The starting design is an 80-residue minibinder that lays two helices and two strands against its target, a DUF669 domain-containing protein from Sphingomonadales. All structures and binding outcomes here come from calculation, and none has been measured.

Target sequence: MSDLVPGGHKHEWIEVTNASGVPTYLDVAYRGTGDVEGTTYPVVLVRYLRGEPVEAAVVVDFRIAIDCQANAMSGLEVNRTSAAQEGIGIRLSQKETLSTPFTPVYAQNEARVAPFFKHVCGSEWTMKAPE

Starting binder sequence: LRLRVDSDDLSDILRRGREMLAEARREAKAAGVKNVGEITVDVEITSEKFAERQLKLDLKYFKEILGVDFSGTKLVRRRQ

Backbone model:
């Protein structure tokens, strides 16, 4: 269903948080890259589910660039799909390319995003500066 | 079947999808197709206004759930 990955890709979603009833997943089988301002960064594929707009179940996929040195994130693409009307034969979709300034992660939020960073920066990644 | 809809009104988008689906199924039935219920419509929403509203919801998610303030995010336009 996600238009953000090559056809035939088999997702391996793990749940990384479910704060306030909003499940968030990381695709641990996905390995990709993306360019931000001429520099290539590793990319994670992140999924979250929301009930808005009202009466539609929406699956939202993001490709997010990770700067392992600056501990920052940049959203590159989003794909939104809803199968709420699939029982009557209708599927909705919307895909967008994004321009997002790299946004630093703050220490109080490290635990929420650590799985994303560890996936592409190494399993020992922390916000502690290496030097 | 694929339908591209440049509308920012979800009810209008769904109505157009249902109308296209109903017509396709009627034509298939008249042509003798046996499994008309398997016909579906993929509706691609192309409205920038709709996309901006959806982006606001996504930004709220990042800030509230992950603590990441993507407020500077913009849609990349395909126009010249």
């Amino acid at each position: 269903m996600s238009d953000l990955v090559p056809g035939g890709h088999k997702h391996e979603w793990i749940e990384v948080t479910n704060a306030s009833g909003v499940p968030t997943y990381l695709d641990v089988a996905y390995r990709g890259t993306g360019d931000v301002e001429g520099t290539t960064y590793p990319v994670v594929l992140v999924r979250y589910l929301r009930g808005e707009p009202v009466e539609a179940a929406v699956v939202v996929d993001f490709r997010i660039a990770i700067d392992c040195q600056a501990n920052a994130m940049s959203g590159l693409e989003v794909n939104r799909t809803s199968a709420a009307q699939e029982g009557i034969g209708i599927r909705l979709s919307q895909k967008e390319t994004l321009s997002t300034p790299f946004t630093p992660v703050y220490a109080q939020n490290e635990a929420r995003v650590a799985p994303f960073f560890k996936h592409v920066c190494g399993s020992e990644w922390t916000m502690k500066a290496p030097e | 079947l694929r339908l591209r809809v440049d509308s920012d009104d979800l009810s209008d988008i769904l109505r157009r999808g249902r109308e296209m689906l109903a017509e396709a199924r009627r034509e298939a039935k008249a042509a003798g197709v046996k499994n008309v219920g398997e016909i579906t419509v993929d509706v691609e929403i192309t409205s920038e206004k709709f996309a901006e509203r959806q982006l606001k919801l996504d930004l709220k998610y990042f800030k509230e759930i992950l603590g990441v303030d993507f407020s500077g995010t913009k849609l990349v336009r395909r126009r010249q």

The binder grips both edges of the target stretch from G89 to S99. Its second strand pairs backbone to backbone with G89, R91 and S93, and its third strand with T97 and S99. The first helix covers the target's Q85, I88, I90 and L92. The second lies across the target's sheet, where binder D58 forms salt bridges with R50 and R80 and binder Y61 meets V22, T24 and Y48. Each new design is compared with the best so far, the template.

The first design combines I65V, L75I and R78V, and predicted affinity increases. V65, in the second helix, keeps the contact with the target's V22 and the backbone hydrogen bond to R112, but no longer reaches A19. On the third strand, I75 only grazes the target, and position 78 has no steady partner before or after. New contacts appear from binder I45 to Q94 and from binder F70 to G75. Valine and isoleucine suit strands, which may help, but no single mutation can take the credit. All three enter the template.

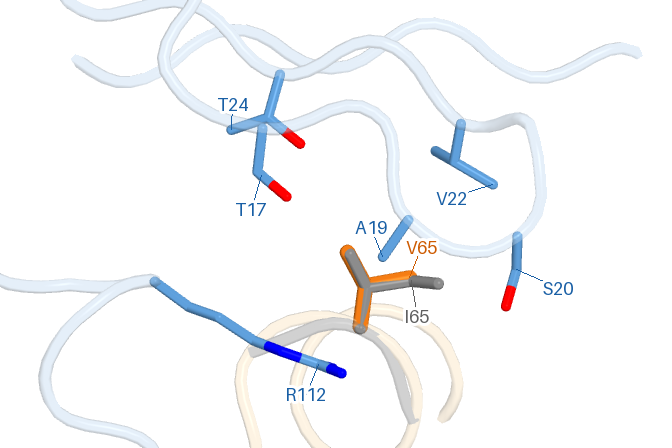
I65V near target A19, V22 and R112, with the old side chain gray, the new one orange and target residues blue, as in all the close-ups. Each close-up shows one of several predicted models, with close polar atoms joined by dashes; some don't hold up in repeat predictions, and the text doesn't count them.

With L21H, T40E and A51R, predicted binding is much weaker, and the template stands. H21 in the first helix and E40 in the second strand still meet the target's G89. R51, in the second helix, adds a salt bridge to the target's E96, while binder R77 loses its own. The charge pair has therefore only changed hands, and placing more polar groups around G89 may carry a desolvation cost.

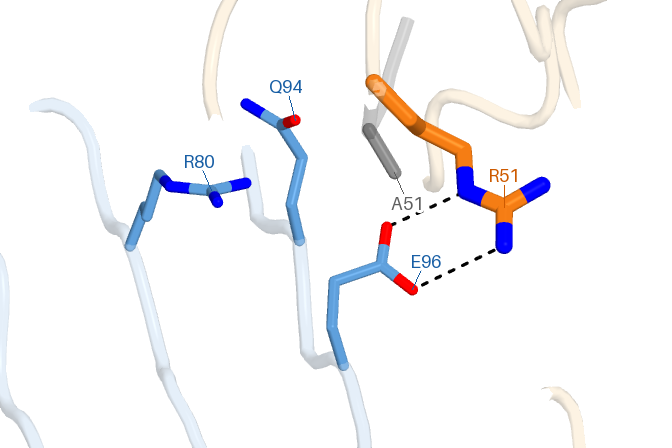
A51R with target R80, Q94 and E96.

K74R is predicted to be neutral and is not kept. This third-strand residue pairs with the target's S99 through its backbone. Arginine preserves that pairing and adds a further hydrogen bond to S99, which apparently buys little.

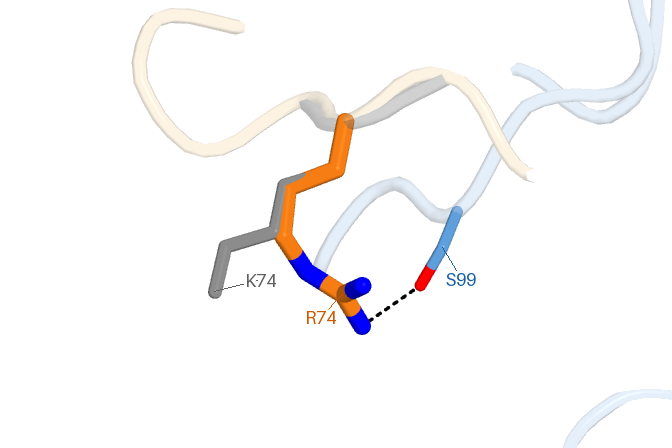
K74R beside target S99.

The combination of R18M, Y61N and D69N is disfavored by the calculation and set aside. M18 covers the target's I88 and I90 as arginine did, and loop position 69 stays at the margin of T103. The clearest change is at 61, where asparagine retains the target's Y48 but loses V22 and the hydrogen bond to T24. The missing ring is a plausible cause, though the other mutations may contribute.

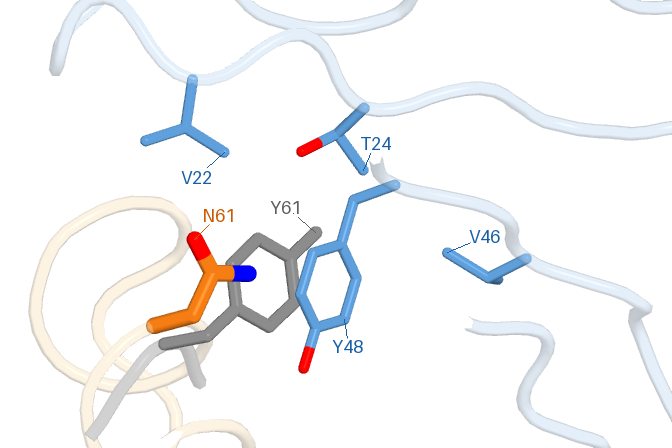
Y61N with target V22, T24 and Y48.

Y61K alone makes a design that is less likely to bind, by the model, so tyrosine stays. Lysine lies against the target's Y48 and R50, giving up V22 and T24. Neighboring binder D58 also shifts its hydrogen bond with Y48 to a backbone one and loses the target's F62. A flexible, positive chain beside an arginine seems a poor substitute for a broad ring.

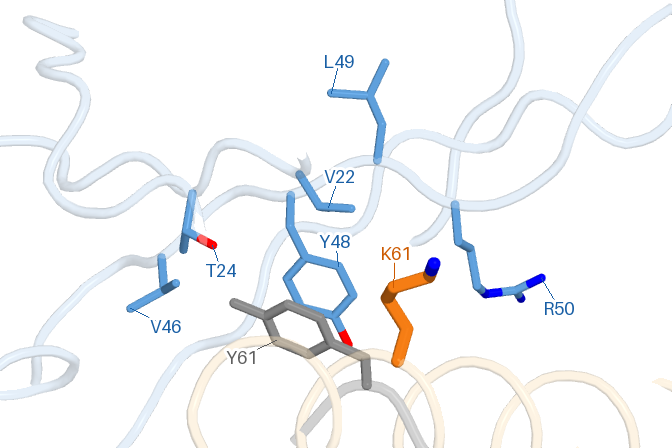
Y61K among target V22, T24, Y48 and R50.

Together, L10H, A51E and K74Y are predicted to be strongly deleterious, and none is retained. H10 in the first helix makes fuller contact with the target's E55 and L92 than leucine did. However, E51 brings a negative charge close to the target's E96, and Y74 loses the backbone pairing with S99. Repulsion and a loosened strand could each account for the result. Both charges tried at 51 have come in poorly scoring company, but neither was tested alone.

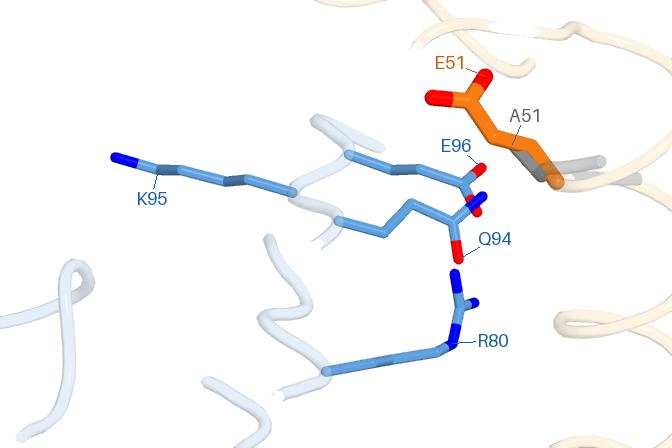
A51E with target Q94, K95 and E96.

For T73L, predicted affinity decreases, leaving the template as it is. Threonine, in the loop before the third strand, touches the target's L98 and T100 and hydrogen-bonds to T100. Leucine keeps the contacts but has no hydroxyl, and the hydrogen bond disappears. The small polar side chain probably helps hold this loop in place.

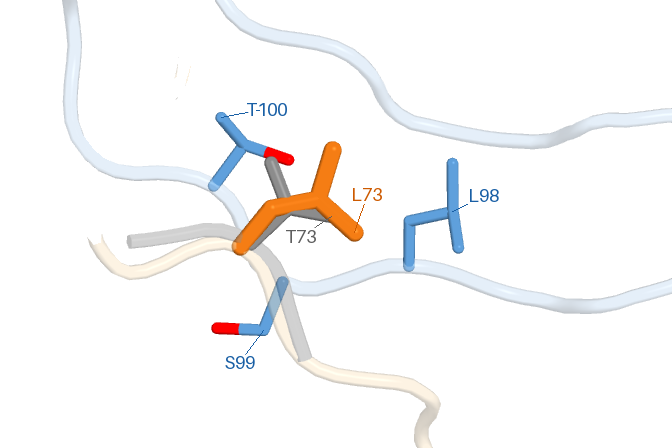
T73L against target L98, S99 and T100.

Next come V43E, F62E and V76N, which the calculation disfavors by a wide margin, so they are dropped. All three replace hydrophobic interface residues with polar ones. E43 keeps its strand pairing but sets a carboxylate against the target's L92. E62 still meets the target's own F62 but loses I64, and N76 holds the target's T97 while releasing L98 and S99. Burying polar groups on these largely nonpolar surfaces is likely costly, though the blame cannot be divided.

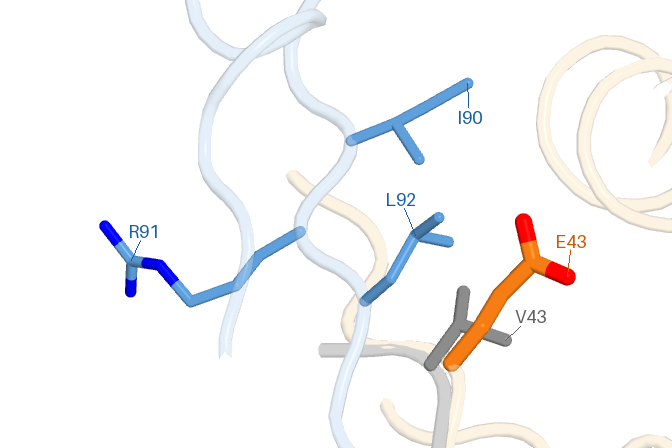
V43E beside target I90, R91 and L92.

V43S by itself gives much weaker predicted binding and is also discarded. Valine pairs with the target's R91 and S93 and rests against L92. Serine does none of this, turning up instead at Q94 with a hydrogen bond to the backbone of K95, and binder L14 loses L92 as well. The binder appears to have slipped along the target strand. Taken with the glutamate variant, this suggests that position 43 needs a hydrophobic side chain to seat the strand.

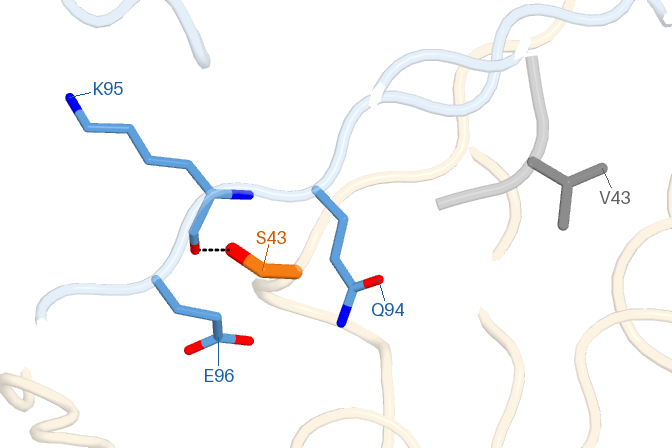
V43S with target Q94, K95 and E96, the old binder overlaid on the new pose.

E64K is predicted to be deleterious, and glutamate remains. The original second-helix residue only skims the target's R112, whereas lysine reaches S20 and V22 and makes a backbone hydrogen bond to R112. Meanwhile binder Y61 loses its hydrogen bond to T24, and binder V76 loses L98. The added contacts may disturb better ones, and a positive charge may be less welcome near R112.

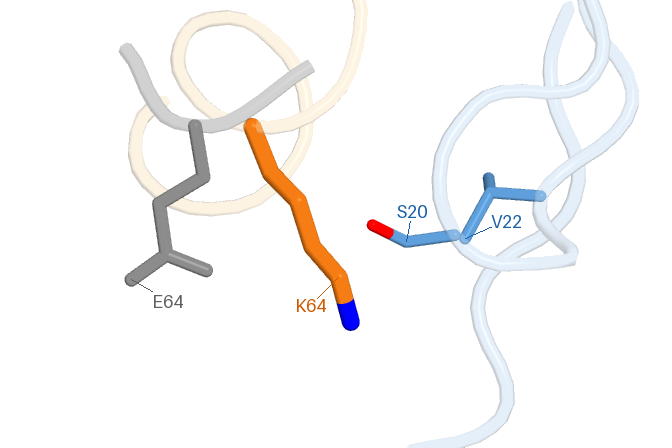
E64K next to target S20 and V22.

R77A leaves predicted affinity essentially unchanged and is not adopted. The salt bridge to the target's E96 goes, but the third strand gains backbone pairing, from A77 to the target's T97 and from binder R79 to K95. Either the salt bridge is worth little or the longer pairing makes up for it.

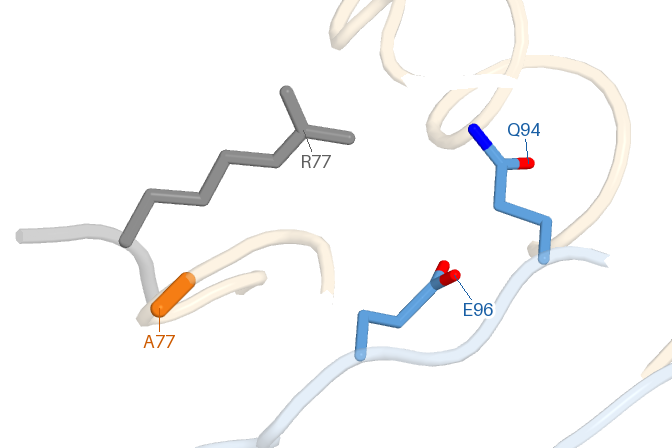
R77A with target Q94 and E96.

With Y61W, the design is about as likely to bind, by the model, and the template keeps tyrosine. Tryptophan lies against the target's T24 and Y48, without the V22 contact or the T24 hydrogen bond. Since lysine lost those too and fared worse, the important feature is probably an aromatic surface spanning T24 and Y48.

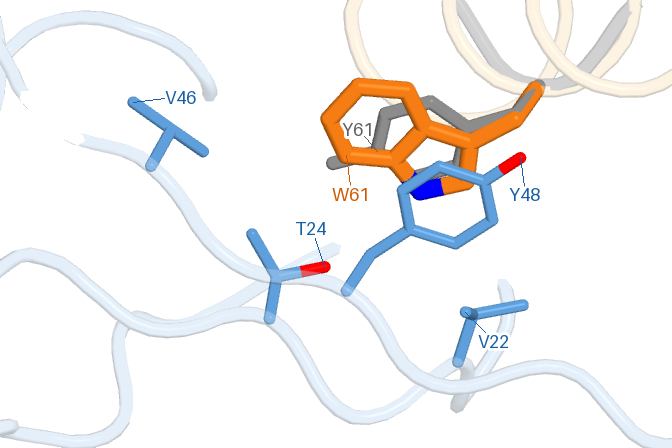
Y61W against target V22, T24 and Y48.

When Y61T, V68W and G72M are made together, predicted binding is weaker, and they go no further. In the loop, W68 extends beyond the target's T103 to M73, V105 and N109 and hydrogen-bonds to the backbone of P104, while M72 reaches T100. Yet binder F70 loses T100 and T103, so the larger residues may simply displace it. T61, like lysine before it, meets Y48 and R50 but misses T24, again consistent with a need for the ring.

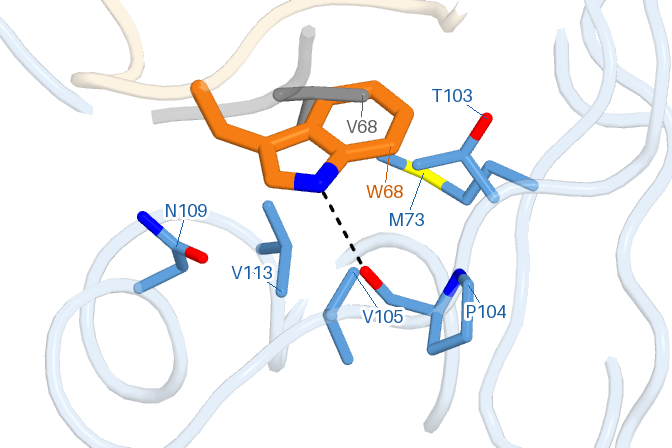
V68W among target M73, T103, P104, V105 and N109.

E44I is favored by the calculation and joins the template. This second-strand position has only a glancing contact with the target's S93, before and after, so direct contacts do not explain the gain. Isoleucine's preference for strands may steady the segment between V43 and I45. Elsewhere, binder L10 gains E55 and binder L55 gains L98, while binder A51 leaves E96 and binder R77 exchanges its E96 salt bridge for backbone pairing with T97.

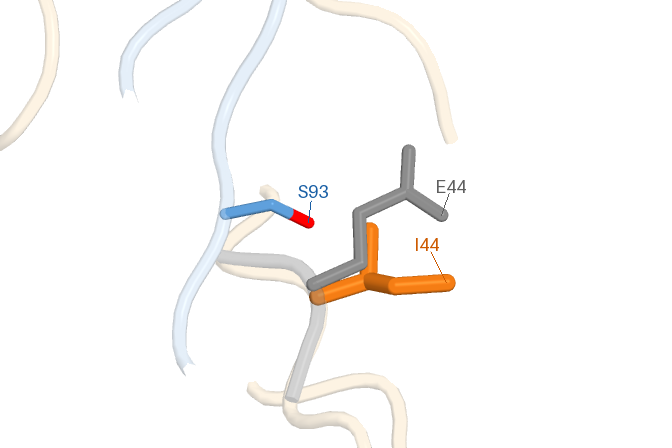
E44I beside target S93.

G67A makes no appreciable difference to predicted binding and is left out. Glycine, just past the second helix, makes a backbone hydrogen bond to the target's N109. Alanine replaces it with a simple contact, and binder E64 picks up a backbone hydrogen bond to R112, in what looks like an even exchange.

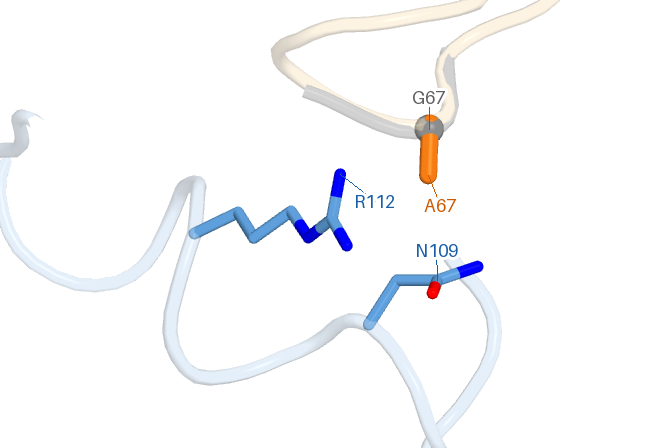
G67A near target N109 and R112.

The binder mutation F62I is predicted to be neutral, so phenylalanine stays. Isoleucine keeps the target's F62 and swaps I64 for Y48, while binder F70 also comes into contact with the target's F62. The glutamate tried here likewise lost I64, so that contact seems dispensable provided the side chain remains hydrophobic.

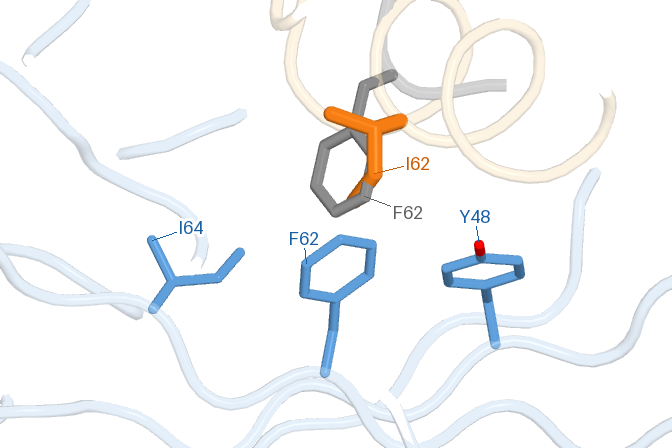
Binder F62I with target Y48, F62 and I64.

The best design overall carries E44I, I65V, L75I and R78V. Its predicted affinity is higher than that of the starting design, and its interface is modelled with confidence.

Final binder sequence: LRLRVDSDDLSDILRRGREMLAEARREAKAAGVKNVGEITVDVIITSEKFAERQLKLDLKYFKEVLGVDFSGTKIVRVRQ

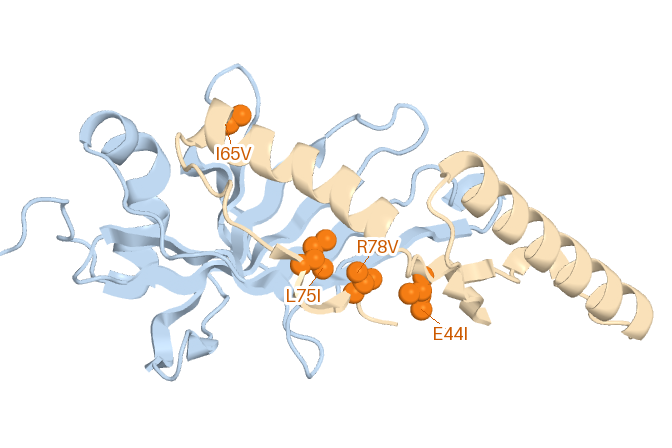
The final complex, with the target pale blue, the binder pale orange and side chains that differ from the start as orange spheres.

For this target, the predictions favor a binder that pairs its backbone along both sides of the G89 to S99 stretch, with strand-friendly hydrophobic residues such as V43 and I44. Binder position 43 should be nonpolar against L92, 61 aromatic across T24 and Y48, and 73 able to hydrogen-bond to T100, as threonine does. Position 62 accepts phenylalanine or isoleucine against the target's F62. Binder D58, paired with R50 and R80, is a central contact, though it was never varied.

The calculations argue against serine at 43, lysine at 61 or 64, and leucine at 73. Less certainly, since they came in combinations, they discourage charges at 43, 51 and 62, polar replacements at 21 and 76, and extra bulk around F70. Added side-chain contacts alone do not reliably strengthen predicted binding, and both improvements came from designs that put valine or isoleucine into the pairing strands.